# Design review: a helical minibinder against a DUF4357 domain

A proline sits at the center of this site, between a hydrophobic patch and a short run of serines. It belongs to a DUF4357 domain-containing protein from Eubacteriales, the target of an 84-residue minibinder.

Target sequence: MDFYMKSAKNNYLARLTYTEGQFVLKKGSTVSQNVSNHFKSYKTVIKRREEAGIKDDELTLKKDIVFNSSSVAGEFVCGSSCNGPSSWKTESGITLKEWMQSL

Starting binder sequence: PSSWWVSNLFEIIDRLQAMIDEITLKVDEIEDSDDSKKKGESDGTEESEEERERALAAAAEQLRQLTRYLRELMMLLMRLRRRQ

Computed backbone of the complex, before any changes:
């Protein structure tokens, strides 16, 4: 099942595939340029972005990245605190949390 | 209905996974520290090693507790889904 986070203001569009308890952030996803230093995981996001080759002039993922938490994936994308279950949405606009309720 | 509990449990599990990831990275950072992290005066090597060992032990205990809670909640989630 595919979920999306997008922001015209912050210029990101990301695709997350949920499969059997894993969240795969798909190649081709883009991330926010800025990372806030006001949230708990900011250092982790910086480190993981560097490991993925993300930098000021290269905001597009070159390979899939696996996460165990939709919130960690969301923070990686938006560069700030993120409630993944409420933020990731299907194409039809259903949140990850709502989708999990319907299963 | 029981779906409310499934979604709430899913959010809790998602948060626990995030906490486990953060602590795991902190442990890796401590283990990669080869030299004393002492500041100021010259290195009191014995004290520095004790602080490092305490930090590692505290993080390991946190990981063990969080991993246990995660496993219990995941088992509960699976039971709730089967009862649907």
């Amino acid at each position: 099942m595919d979920f999306y986070m997008k922001s015209a203001k912050n210029n990101y569009l990301a695709r997350l595939t949920y499969t059997e308890g894993q969240f795969v952030l798909k190649k081709g996803s883009t991330v926010s340029q800025n990372v806030s230093n006001h949230f708990k995981s900011y250092k982790t996001v910086i480190k993981r972005r560097e490991e993925a080759g993300i930098k000021d002039d290269e905001l597009t993922l070159k390979k899939d990245i696996v996460f165990n938490s939709s919130s960690v994936a969301g923070e990686f994308v938006c560069g700030s605190s993120c409630n993944g279950p409420s933020s990731w949405k299907t194409e039809s606009g259903i949140t990850l949390k709502e989708w999990m309720q319907s299963l | 209905p029981s779906s409310w509990w499934v979604s709430n449990l899913f959010e809790i599990i998602d948060r626990l996974q995030a906490m486990i990831d953060e602590i795991t990275l902190k442990v890796d950072e401590i283990e990669d520290s080869d030299d004393s992290k002492k500041k100021g005066e010259s290195d009191g090597t014995e004290e520095s090693e004790e602080e490092r060992e305490r930090a590692l032990a505290a993080a390991a205990e946190q990981l063990r507790q969080l991993t246990r809670y995660l496993r219990e909640l995941m088992m509960l989630l699976m039971r709730l889904r089967r009862r649907q």

All structures and effects on binding described here come from computational prediction, and none from measurement at the bench.

The binder lays its first helix across the site, while its second helix reaches the target through Arg81. Each mutant is made from the parent sequence, meaning the best design up to that point, and is judged against it.

## The hydrophobic patch and the serine run

The first mutant is S7P/N8D/E11V/D14L. In the parent, binder Ser7 hydrogen bonds to target Gln101, Asn8 grazes target Lys97, and Glu11 forms a salt bridge with that lysine. Binder Asp14 hydrogen bonds to target Ser69, Ser70 and Ser71.

According to the model, the combination likely diminishes binding greatly, and no reliable complex emerges. Proline may distort the helix, and valine and leucine cannot replace the polar interactions, but these effects cannot be separated.

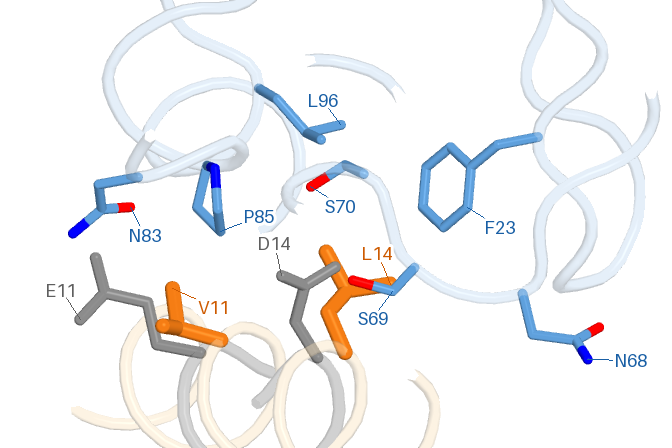
D14L and E11V on the parent's pose, with old side chains gray, new ones orange and target residues, including Ser69, Ser70 and Pro85, blue. Dashes in these pictures mark polar contacts in a single prediction; the discussion ignores those that don't recur across predictions.

D14S changes only the aspartate, which rests against target Pro85 and bonds to the serine run, including the backbone of Ser70 and Ser71. Swapping in serine is predicted to leave a far weaker binder, with no dependable placement on the target. Those target serines begin a helix, where exposed backbone amides welcome a negative charge. A short, neutral hydroxyl probably cannot cap that helix as a carboxylate does.

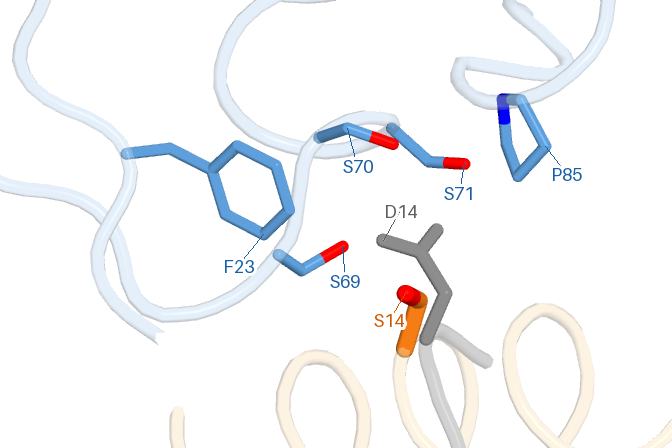
D14S on the parent's pose, beside target Ser69, Ser70, Ser71 and Pro85.

V6Y/S7Y/F10M/R81V alters the hydrophobic side of the interface. Binder Phe10 nestles among target Phe23, Pro85, Leu96 and Met100. Binder Val6 brushes that methionine, Arg81 hydrogen bonds to its backbone, and Ser7 lies against target Lys97 and Gln101. Predicted binding deteriorates sharply versus the parent sequence, and the model cannot settle on a pose. Crowding by the tyrosines, loss of the phenyl ring and loss of the arginine could all contribute.

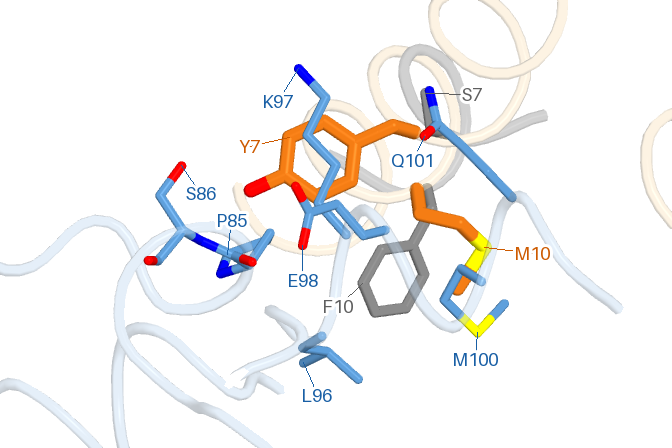
F10M and S7Y on the parent's pose, near target Pro85, Leu96, Lys97, Met100 and Gln101.

F10M alone removes the ring from the patch around target Phe23 and Leu96. From what the model says, this likely weakens binding severely, again leaving no trustworthy pose. Methionine is hydrophobic too, so the patch seems to need something more specific, plausibly the broad, rigid, nonpolar face of phenylalanine.

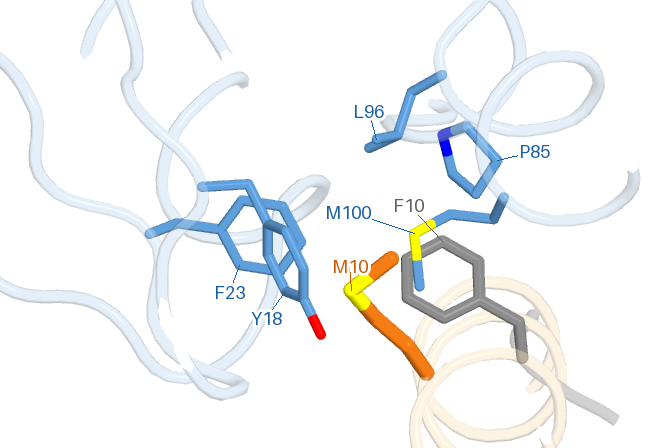
F10M among target Tyr18, Phe23, Pro85, Leu96 and Met100.

F10H/E11K replaces the same phenylalanine along with the glutamate that pairs with target Lys97. The swap is expected to leave a much weaker binder, whose position on the target is unresolved. Histidine brings a smaller, polar ring to a greasy surface, and lysine sets like charges face to face. Either could account for the loss.

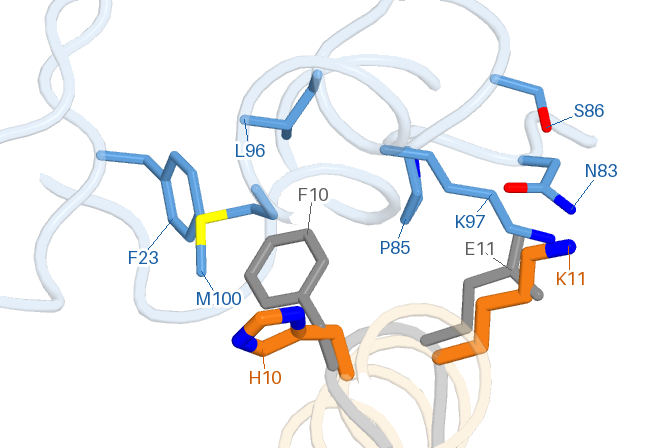
F10H and E11K on the parent's pose, with target Phe23, Pro85, Leu96 and Lys97.

## The borders at target Asn68 and Gln101

Q17H changes a binder glutamine that leans on target Asn68. Computed binding holds about steady, and the parent is retained. The histidine touches target Asn68 and Ser69, and binder Asp21 gains a salt bridge to target Arg48, so added contacts alone need not signal a better design.

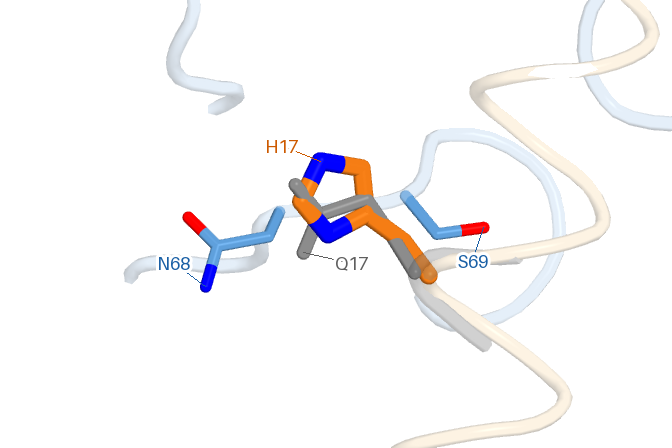
Q17H beside target Asn68 and Ser69.

Q84N shortens the binder's C-terminal side chain, which only skims target Leu103. The model suggests essentially no effect on binding, and Gln84 stays. The asparagine has no lasting contact, and binder Ser3 stops resting on target Gln101. Both peripheral contacts appear dispensable here.

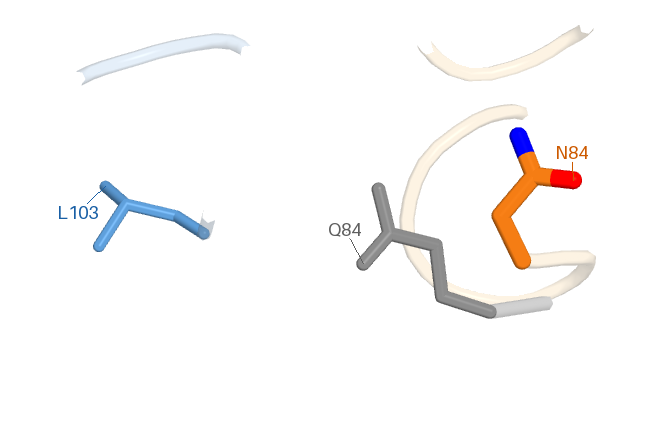
Q84N near target Leu103.

S7G removes a binder side chain that sits against target Lys97 and Gln101 and hydrogen bonds to the latter. Swapping in glycine is predicted to give a stronger binder, and S7G enters the parent sequence.

Gly7 makes only glancing contact with the same residues. The contacts do not explain the gain, especially as glycine usually destabilizes a helix. One possibility is that the helix passes so close to the target here that room matters more than a hydrogen bond.

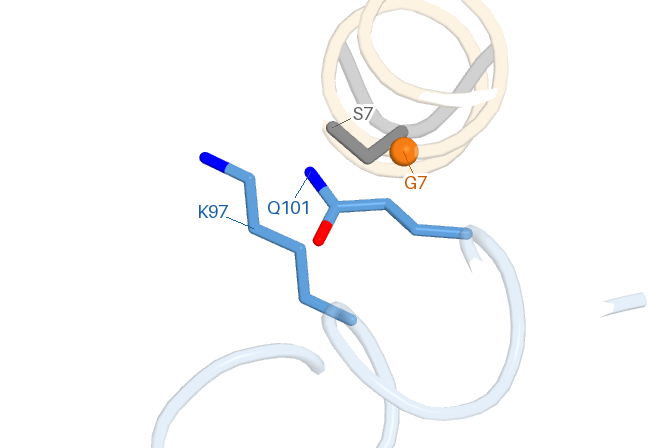
S7G opposite target Lys97 and Gln101.

## Along the binder's first helix

S3E/F10L/A18I/E22W spans much of the helix. Binder Ser3 hydrogen bonds to the backbone of target Gln101, and Phe10 fills the hydrophobic patch. Ala18 lightly meets target Ser69 and Val72, as Glu22 does target Lys40, Ser41 and Thr44. Modelled binding deteriorates steeply, with no credible bound arrangement. Leucine may share methionine's inability to stand in for the ring, though the other substitutions prevent a firm assignment.

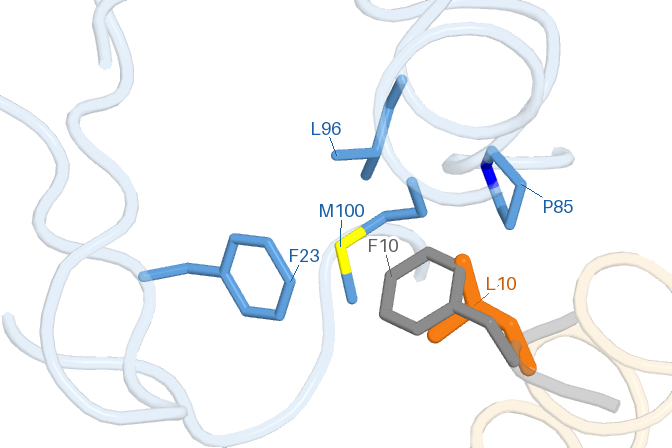
F10L among target Phe23, Pro85, Leu96 and Met100.

F10Y/D14S/Q17I/E22K changes the binder residues on the hydrophobic patch and the serine run, along with Gln17, against target Asn68 and Ser69, and Glu22, near target Lys40. The model indicates that binding likely falls a long way, and it finds no convincing pose. D14S was enough for such a loss by itself, so this mutant says little about whether tyrosine is tolerated at position 10.

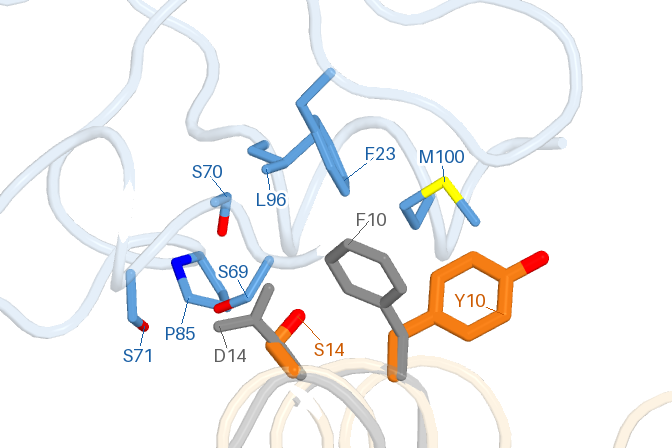
D14S and F10Y on the parent's pose, with target Phe23, Ser69, Ser70, Ser71 and Pro85.

L25H/K26Q lies farther along, where binder Leu25 rests on target Thr44 and Lys47 and binder Lys26 has no persistent partner. Swapping in this pair is predicted to make a far stronger binder, and both substitutions are carried forward.

His25 still meets target Thr44, while Gln26 stays clear of the target. The new contacts arise nearby: binder Asp21 forms a salt bridge with target Arg48 and touches Val72, and binder Glu22 settles against target Ser41. A more polar residue at 25 and the removal of a positive charge may suit this basic stretch of the target, but neither substitution is tested alone.

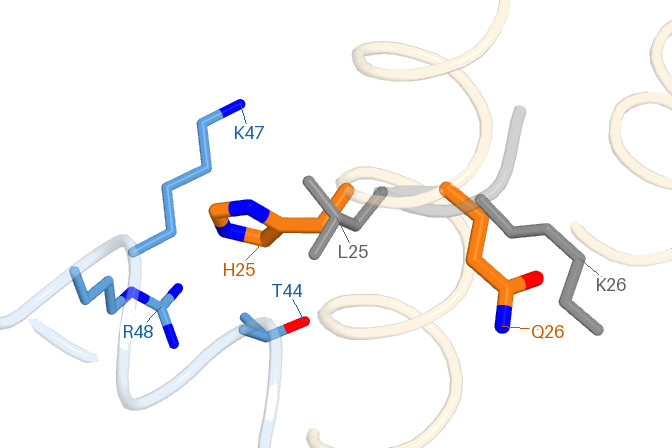
L25H and K26Q near target Thr44, Lys47 and Arg48.

In S2L/V6I/E11D/E51Q, the outgoing Ser2 hydrogen bonds to the backbone of target Gln101, and Val6 grazes target Met100 and Gln101. Binder Glu11 bonds to target Asn83, lies on Pro85 and pairs with Lys97, while binder Glu51 makes no stable contact. Predicted binding improves, and this mutant becomes the parent sequence.

Asp11 keeps the salt bridge and the proline contact but gives up the bond to target Asn83. Ile6 remains marginal, and Leu2 and Gln51 have no regular partners. Binder Ser3 and Gln84 gain hydrogen bonds to target Gln101. The shorter acid may let the helix seat more comfortably, although the credit belongs to the set.

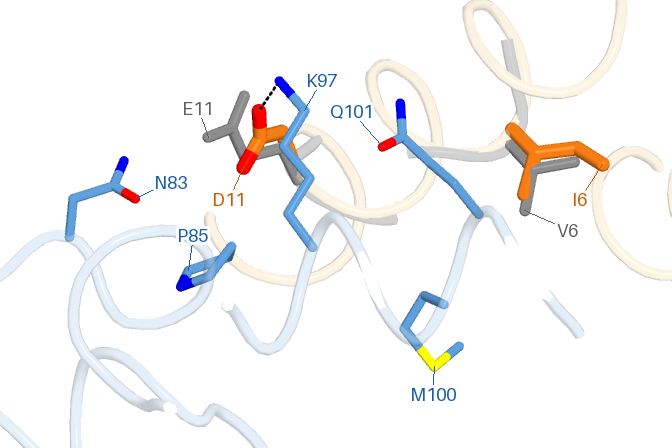
E11D and V6I with target Asn83, Pro85, Lys97, Met100 and Gln101.

E29Q neutralizes a binder glutamate that forms a salt bridge with target Lys47. By the model's account it likely leaves binding about the same, and Glu29 is kept. The glutamine scarcely reaches the lysine. This outlying bridge probably contributes little, as is common where water competes for both charges.

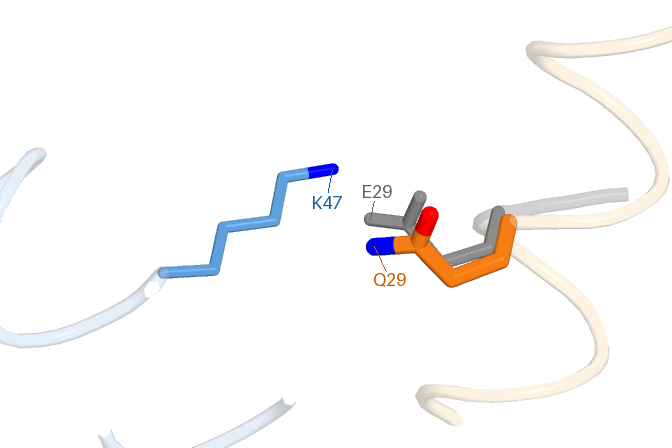
E29Q beside target Lys47.

## In and around the center of the interface

I13F enlarges a binder residue that neighbors Asp14 but has no consistent contact with the target. Swapping in phenylalanine is expected to leave a far weaker binder.

Phe13 does not engage the target either, yet the interface shifts. Binder Ser3 loses its hydrogen bond to target Gln101, Asp11 leaves target Pro85, and Arg81 leaves target Met100. On the binder's second helix, Thr67 now meets target Asn68, and Arg71 meets target Gly21 and Gln22. The bulkier ring may disturb how the binder's helices fit together and so tilt it on the site.

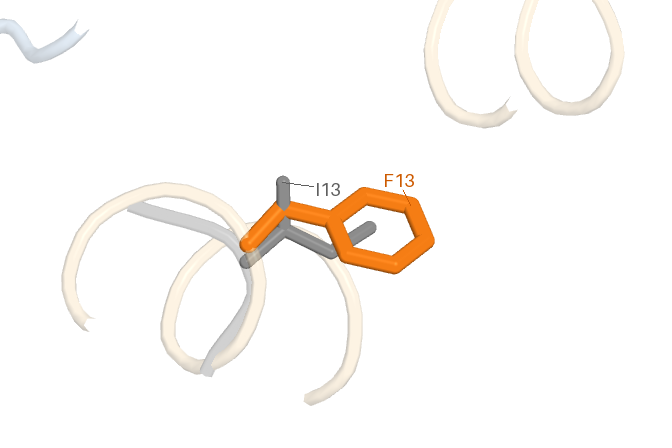
I13F in the binder, with no target residue near enough to be drawn.

I6W/F10G/D14W/R81K replaces binder Phe10 on the hydrophobic patch and Asp14 on the serine run, together with Ile6 and Arg81, both beside target Met100. Computed binding deteriorates drastically, and no pose can be trusted. Glycine presumably leaves the patch empty while tryptophan crowds the serines, and the effects of the other two substitutions cannot be read.

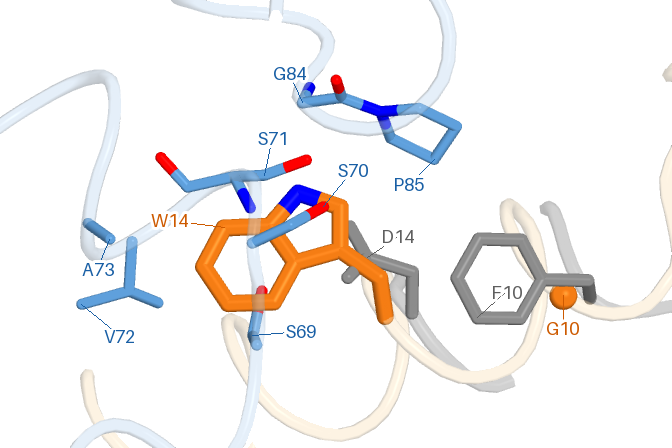
D14W and F10G on the parent's pose, near target Ser69, Ser70, Ser71, Val72 and Pro85.

F10I/D11Q/A18Q/H25D changes the phenylalanine on the patch and the acid paired with target Lys97. It also replaces binder Ala18, near target Ser69 and Val72, and His25, on target Thr44 and Lys47. The model says binding likely diminishes greatly, so the parent stands.

Ile10 touches target Met100 and Gln101 but no longer Phe23, Pro85 or Leu96. Gln11 trades the salt bridge for a hydrogen bond to target Asn83, Gln18 bonds to target Glu75, and Asp25 bonds to target Thr44. The unchanged binder Asp14 loses part of its hold on target Ser69 and Ser70. The new polar contacts apparently cannot make up for a poorly seated center.

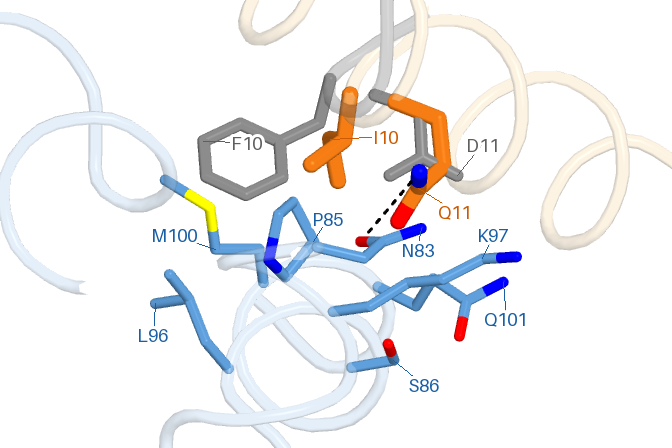
F10I and D11Q with target Asn83, Pro85, Leu96, Lys97, Met100 and Gln101.

## The interface as a whole

The best design carries S2L/V6I/S7G/E11D/L25H/K26Q/E51Q. It is predicted to bind far better than the starting design, and its interface is modelled with confidence.

Final binder sequence: PLSWWIGNLFDIIDRLQAMIDEITHQVDEIEDSDDSKKKGESDGTEESEEQRERALAAAAEQLRQLTRYLRELMMLLMRLRRRQ

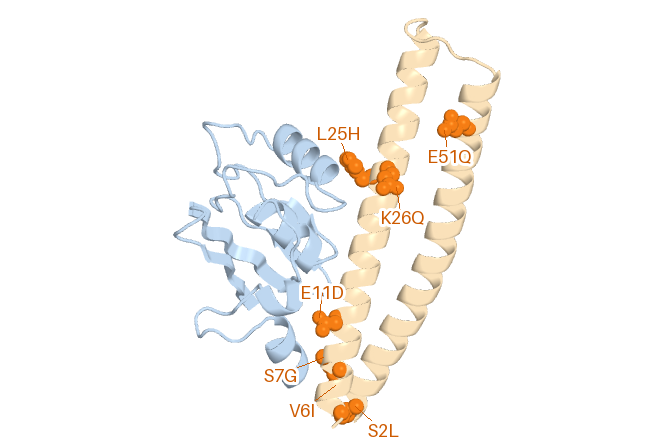
The whole final complex, with the target pale blue, the binder pale orange and side chains that differ from the start as orange spheres.

The predictions favor a helix anchored by phenylalanine at position 10, against target Phe23, Pro85, Leu96 and Met100, and by aspartate at 14, bonded to target Ser69, Ser70 and Ser71. Every mutant that replaces either anchor fares far worse, although only F10M and D14S isolate the effect.

Around these anchors, the predictions favor glycine over serine at binder position 7, and the best design keeps an acid at 11 opposite target Lys97. Toward target Thr44, Lys47 and Arg48, they favor a polar binder surface carrying His25 with Gln26. Binder Asp21, Glu29 and Asp32 supply salt bridges there, though the charge at 29 appears optional. Positions 17 and 84 tolerate the polar replacements tried.

The modelled results argue against exchanging the phenyl ring at 10 for another merely hydrophobic group, removing the carboxylate at 14, or putting aromatic bulk at 13, where a residue that does not itself engage the target can still unsettle the interface.